Interviewer: The target is the regulatory protein RecX from Acidiluteibacter ferrifornacis.

Target sequence: MPILISISVNLSKVTITHSMNHFQNPLTLEKVLDKAQKFCLYRERSEVEMERKMKEWGADQKIIDKVLDDLIDSKFVSNKRFSMAYARGKFNVKGWGRIKIRQGLKFHKISDSLILEAFEQIKLEDYKKTLEKVIVKKMPESLKELDKNEQFELKGKLYRTAAQKGYESALIIEILDELFKE

Starting binder: MKSLKELLEEAEEKYDDDDEKTFELLKKVGKANGYSDKEIIDIFLEGYPDSEAADKFIEKLIFQ

Co-folded model of the target and the binder:
Amino acid sequence: MPILISISVNLSKVTITHSMNHFQNPLTLEKVLDKAQKFCLYRERSEVEMERKMKEWGADQKIIDKVLDDLIDSKFVSNKRFSMAYARGKFNVKGWGRIKIRQGLKFHKISDSLILEAFEQIKLEDYKKTLEKVIVKKMPESLKELDKNEQFELKGKLYRTAAQKGYESALIIEILDELFKE
Amino acid sequence: MKSLKELLEEAEEKYDDDDEKTFELLKKVGKANGYSDKEIIDIFLEGYPDSEAADKFIEKLIFQ
């Protein structure tokens, strides 16, 4: 029977509501769980990230809560694994300092204890080497052609570059002082 | 033959700090060099674990 019967029958609100829900094709718990599991298999996901993503997919909040609990219980989602992978990736690939990495992890609502744990995988020696590389990449081949004012201005520019990458001020100053030794 | 890591580094040099353009270029050149969608996604997500561009592409693959 065509759609006109569903609309024109002057039926109870229940009948009209059922027809609209069927027409919208709502996401079932099983569909949301399947898509969420597949989404998690591509990379580590944070708990809040998966909640936000399922809302974007149009899932009902009761389904989202249940699917998220299942993902955590089955270990598809782990804030610990996510924070470790995030910190490692941003440091190793993008050369980010801890200040910037922490800001990103805070956006994912990662606890301070997990953030500190994720930073423990980054050895201080490697951290300083990467900071030095970030700075050296922006330096001229030689400082000999720069007077003291030009070196001061360059130092300021290099400081801002490293700070924007999220490195701590004290470490930036330490590295710059070493690189500008005569 | 260039590796995906080399292709990613070249895309990063071209589109400094523009993650979306970096991913779109990596996708184009990676496929031209015979890499699969999954391989391209995997290498990009190592450094860009919260990439919206990669996630949109993943969603297209999941929701087909």

Designer: Every structure and binding outcome here is a computed prediction, not a measurement.

Interviewer: Does mutating the binder's lysine 60 to serine make it less effective?

Designer: No, it is predicted to be about equally effective. Neither side chain at this fourth-helix position makes steady contact with RecX, although the binder's Asp50 loses its packing against target Tyr86. The starting design remains our template, the best so far.

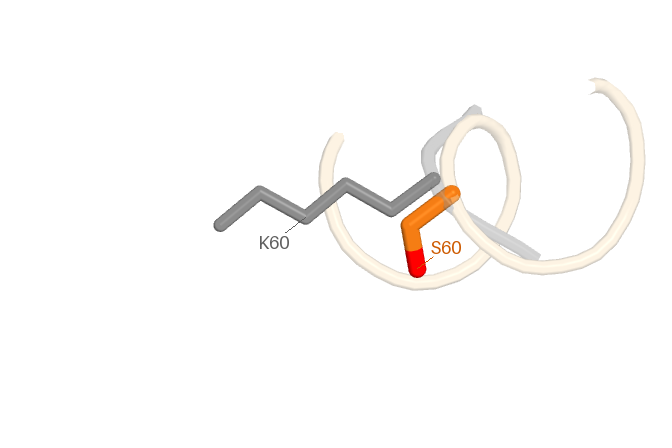
Lysine 60 to serine, with the old side chain gray and the new one orange; target residues, blue in these close-ups, are too distant to appear. Only one of the repeated predictions is pictured each time, with dashes for its possible hydrogen bonds; only those that persist from model to model count as bonds in the text.

Interviewer: Would the isoleucine 58 to leucine mutant be preferred over the template?

Designer: No, the template is predicted to bind far better and stays. Ile58, in the fourth helix, rests against target Phe39 and Tyr42, but with leucine no reliable complex emerges. Both are equally large and hydrophobic, so branching shape probably matters against these rings.

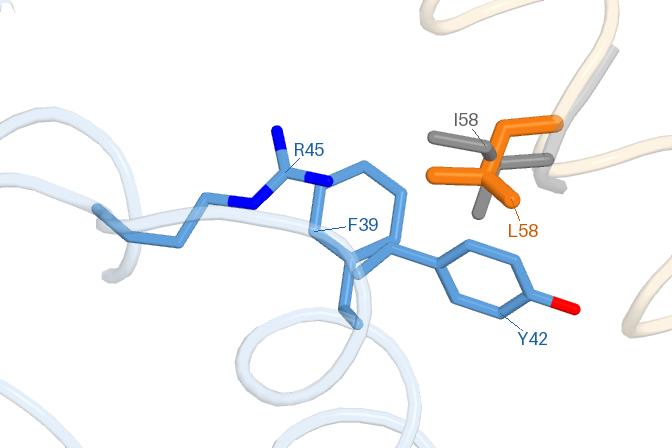
Isoleucine 58 to leucine, with target Phe39, Tyr42 and Arg45.

Interviewer: Tell me plainly whether isoleucine 41 to glutamate, with aspartate 55 to glycine, helps or harms.

Designer: It harms predicted binding greatly, leaving the binder's placement uncertain. In the template, which we keep, third-helix Ile41 lies against target Tyr42. Fourth-helix Asp55 touches target Phe39 and forms salt bridges with Arg43 and Arg45. Putting charge at a hydrophobic contact or removing those bridges could each be costly.

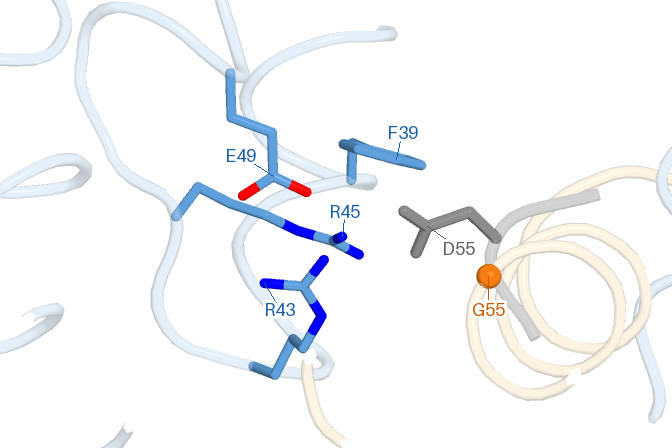
Aspartate 55 to glycine, with target Phe39, Arg43, Arg45 and Glu49.

Interviewer: Does glutamate 59 to tryptophan weaken the binder?

Designer: Yes, severely in the prediction, so the template stands. Glu59, in the fourth helix, leans on target Phe39 and pairs with Lys53, despite the like charge of target Glu56 nearby. The mutant finds no convincing position, perhaps because tryptophan is bulky and cannot form that salt bridge.

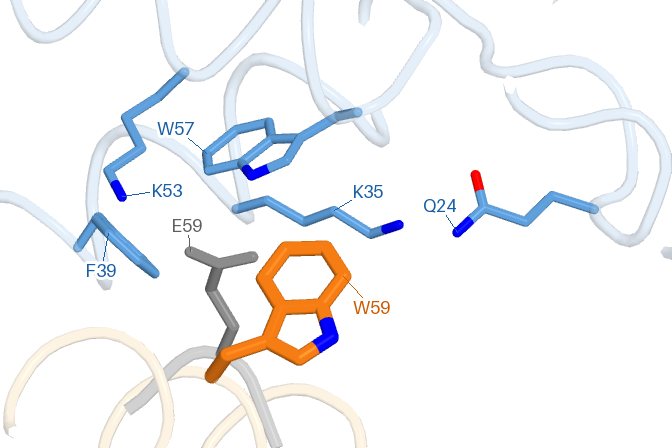
Glutamate 59 to tryptophan, with target Lys35, Phe39, Lys53 and Trp57.

Interviewer: Would aspartate 17 to tryptophan, with isoleucine 62 to aspartate, beat the template?

Designer: No, the template wins by a wide predicted margin, and the mutant has no dependable placement. Asp17, in a loop, only grazes target Lys94. Fourth-helix Ile62 nestles among target Lys35, Lys38, Phe39 and Tyr42, and makes a backbone hydrogen bond with Lys35. I suspect the lost hydrophobic contact, but the mutations aren't separated.

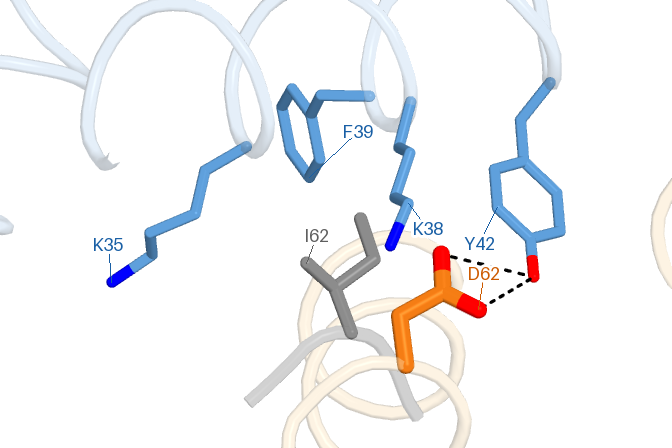
Isoleucine 62 to aspartate, with target Lys35, Lys38, Phe39 and Tyr42.

Interviewer: Does isoleucine 41 to phenylalanine, with glutamate 46 to leucine, help or harm?

Designer: It harms predicted binding, so neither is kept. Phe41 still meets target Tyr42, and third-helix position 46 still only skims Gly89 and Val93, now Lys90 too. But the binder shifts. Its Lys5, Glu13 and Pro49 gain contacts, while its Asp19 loses a salt bridge to target Lys94 and its Asp50 leaves Tyr86. The larger ring may force that move.

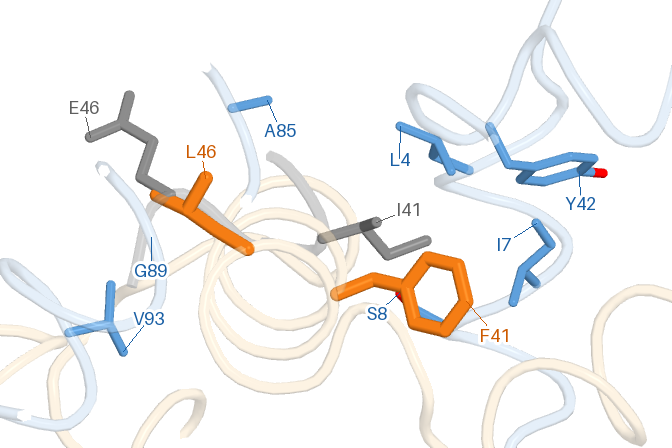
Isoleucine 41 to phenylalanine and glutamate 46 to leucine, with target residues including Tyr42, Gly89 and Val93.

Interviewer: Is the binder less effective with leucine 61 to glycine?

Designer: Yes, by prediction, and the template is unchanged. Leu61 only brushes target Tyr42, and glycine makes no steady contact. The binder's Ile62 also loses Tyr42, while its Glu59 gains a hydrogen bond to target Trp57. Glycine's flexibility may loosen the fourth helix.

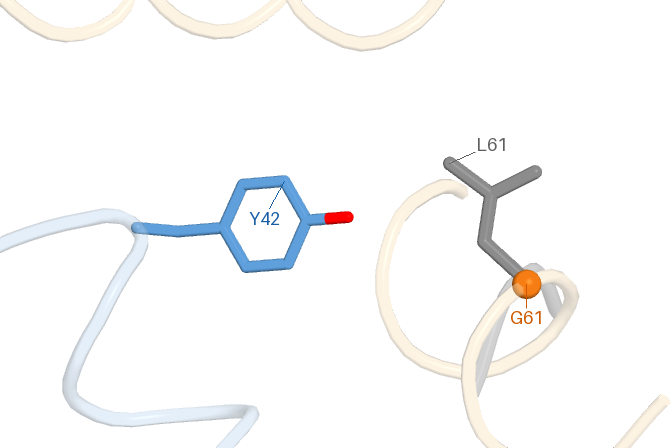
Leucine 61 to glycine, with target Tyr42.

Interviewer: Would you prefer aspartate 50 to tryptophan, with aspartate 55 to glutamate, over the template?

Designer: No, the template is expected to bind far better and stays. Asp50, in a loop, touches target Tyr86 and salt-bridges Lys90. Tryptophan trades that bridge for packing against Arg43, Phe82, Tyr86 and Lys90, while Glu55 keeps the aspartate's partners. The contacts don't readily explain so large a drop.

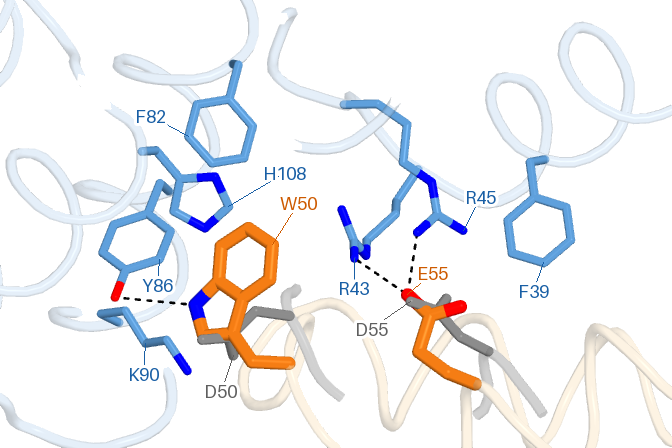
Aspartate 50 to tryptophan and aspartate 55 to glutamate, with target residues including Arg43, Arg45, Phe82, Tyr86 and Lys90.

Interviewer: Plainly, does aspartate 55 to serine help or harm?

Designer: It does great harm in the prediction, with no trustworthy complex, so we keep the aspartate. Serine is short and uncharged, and cannot replace the salt bridges to target Arg43 and Arg45. As a lone mutation, it suggests that this carboxylate is an anchor.

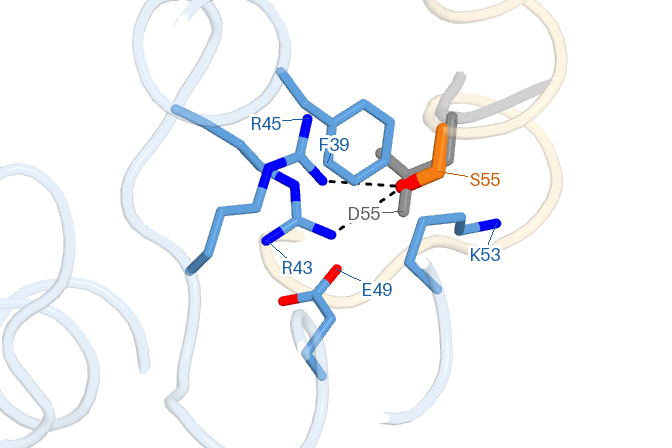
Aspartate 55 to serine, with target residues including Phe39, Arg43 and Arg45.

Interviewer: Does aspartate 50 to glutamate, with isoleucine 62 to glutamine, reduce binding?

Designer: Yes, predicted binding falls sharply and the binder's position becomes unclear, so the template holds. Glu50 preserves the charge that pairs with target Lys90 but lengthens its reach. Gln62 puts a polar group where isoleucine meets target Phe39 and Tyr42. Either could be responsible.

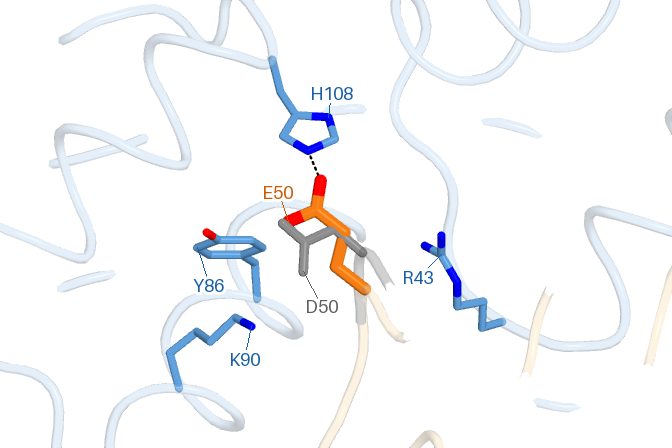
Aspartate 50 to glutamate, with target Arg43, Tyr86, Lys90 and His108.

Interviewer: Is glutamate 12 to lysine, with glutamate 46 to asparagine, preferable to the template?

Designer: No, neither is predicted to bind better, so the template remains. In the first helix, Glu12 hardly reaches target Val93, whereas lysine hydrogen-bonds to its backbone. Asn46, like the glutamate, only skims target Gly89 and Val93. Both positions seem peripheral.

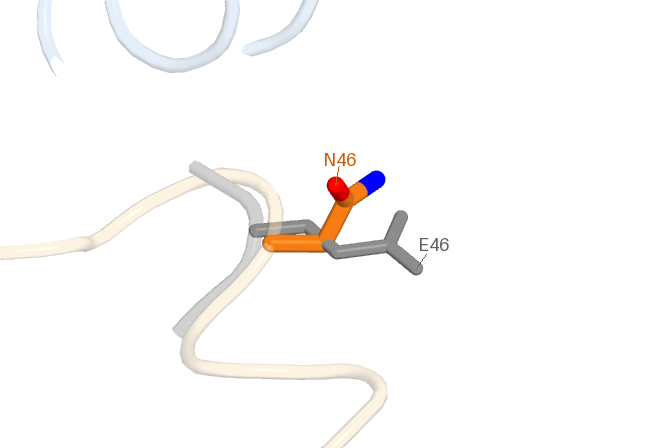
Glutamate 46 to asparagine, with no target residue near enough to draw.

Interviewer: Does glutamate 12 to alanine, with leucine 61 to methionine, help or harm?

Designer: It harms predicted binding, and both are dropped. Ala12 loses the faint touch on target Val93, and Met61 brushes Tyr42 much as leucine does. Such small contact changes leave the result unexplained.

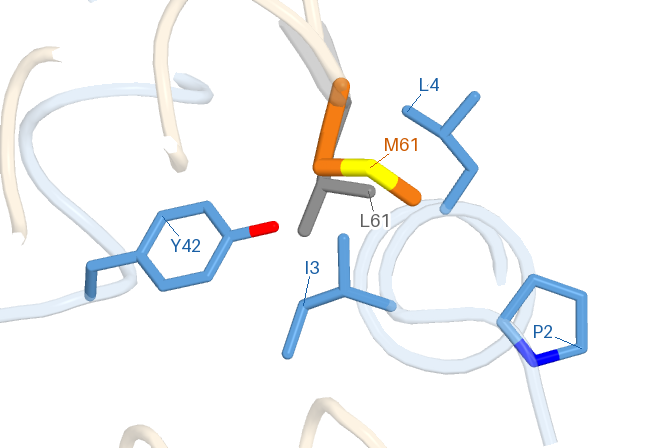
Leucine 61 to methionine, with target Pro2, Ile3, Leu4 and Tyr42.

Interviewer: Does glutamate 46 to methionine make the binder less effective?

Designer: No, it is modelled as about equally effective, and the template stays. Methionine also just grazes target Gly89 and Val93, so the charge here appears dispensable.

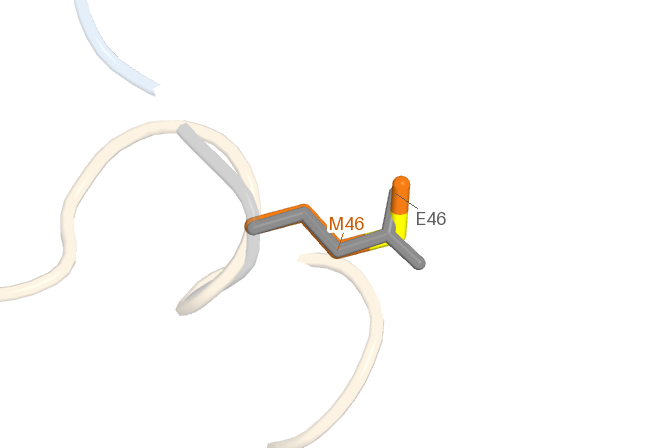
Glutamate 46 to methionine, with no target residue in range.

Interviewer: Would the leucine 45 to asparagine mutant be preferred?

Designer: Yes, it is predicted to bind better and becomes the template. Third-helix Leu45 lies against target Tyr42 and Arg43, whereas asparagine hydrogen-bonds to the Tyr42 backbone. The binder's Ser51 gains a backbone hydrogen bond with Arg43, its Glu59 bonds to Trp57, and its Ile62 leaves Tyr42. Those last two changes also accompany the Gly61 mutant, so the bonds at Asn45 and Ser51 are the likelier explanation.

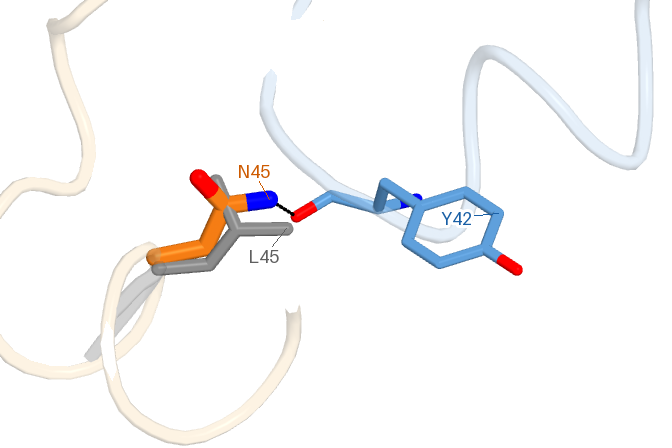
Leucine 45 to asparagine beside target Tyr42, with the old binder laid onto the new pose.

Interviewer: Tell me whether lysine 28 to glutamate, with aspartate 50 to glutamine, helps or harms.

Designer: It helps predicted binding, and both join Asn45 in the template. Second-helix position 28 has no steady target contact either way. Gln50 keeps target Tyr86 and gives up Gly89 and the Lys90 salt bridge, hydrogen-bonding instead to the Glu44 backbone. The binder's Pro49 gains a backbone hydrogen bond with Lys90 and packing on Val93. The loop may sit better, though Glu28 could contribute indirectly.

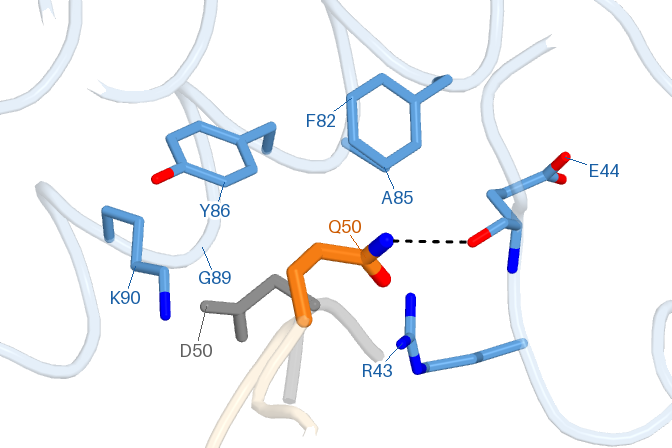
Aspartate 50 to glutamine, with target residues including Glu44, Tyr86, Gly89 and Lys90.

Interviewer: Does isoleucine 41 to leucine, with isoleucine 62 to leucine, weaken binding?

Designer: Yes, greatly in the prediction, so both isoleucines stay. Leu41 still touches target Tyr42. Leu62 keeps Lys38 and Phe39 and gains Tyr42, but loses both packing and the backbone hydrogen bond with Lys35. The binder shifts, and its Pro49 loses target Gly89, Lys90 and Val93. Shape again seems to matter, at one position or both.

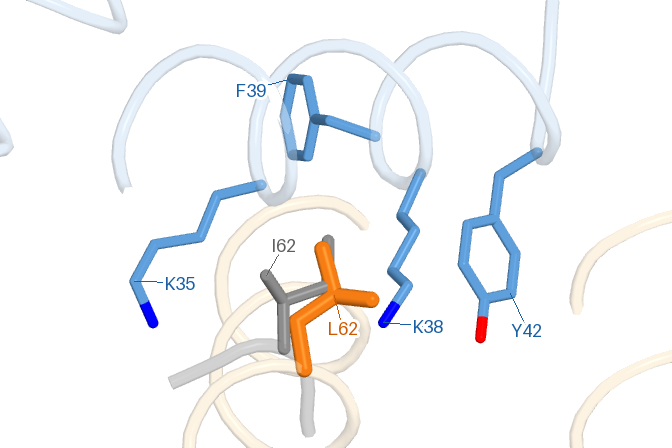
Isoleucine 62 to leucine, with target Lys35, Lys38, Phe39 and Tyr42.

Interviewer: Which design is best overall?

Designer: The one carrying Glu28, Asn45 and Gln50. It is predicted to bind far better than the start, with a confidently modelled interface.

Final binder: MKSLKELLEEAEEKYDDDDEKTFELLKEVGKANGYSDKEIIDIFNEGYPQSEAADKFIEKLIFQ

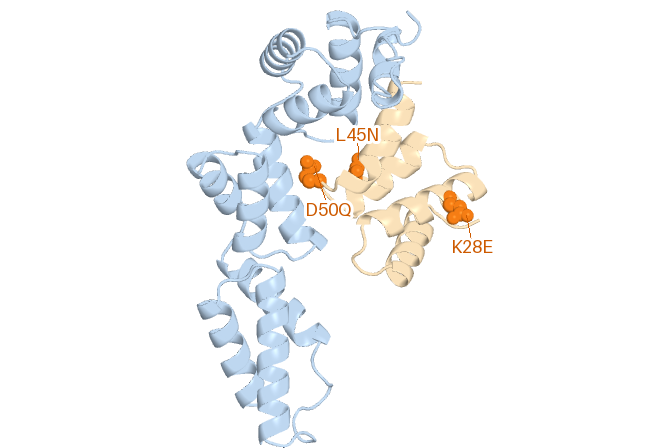
The whole final complex, with the target pale blue, the binder pale orange and the side chains that differ from the start as orange spheres.

Interviewer: What does this target want from a binder?

Designer: The predictions favor isoleucine at binder positions 41, 58 and 62, against the target surface around Phe39 and Tyr42, with the binder's Phe63 on Lys35 and Trp57. Only Ile58 is tested alone. They favor acidic partners for the target's positive charges: Asp55 for Arg43 and Arg45, and Glu59 for Lys53.

They also favor neutral amides at binder positions 45 and 50, which reach the target backbone at Tyr42 and Glu44, while the binder's loop from Tyr48 to Ser51 engages target Lys94, Val93, Lys90 and Arg43. Binder positions 46 and 60 look tolerant. Avoid reshaping the isoleucines or making them polar, removing the charge at 55, or putting tryptophan at 59 or glycine at 61.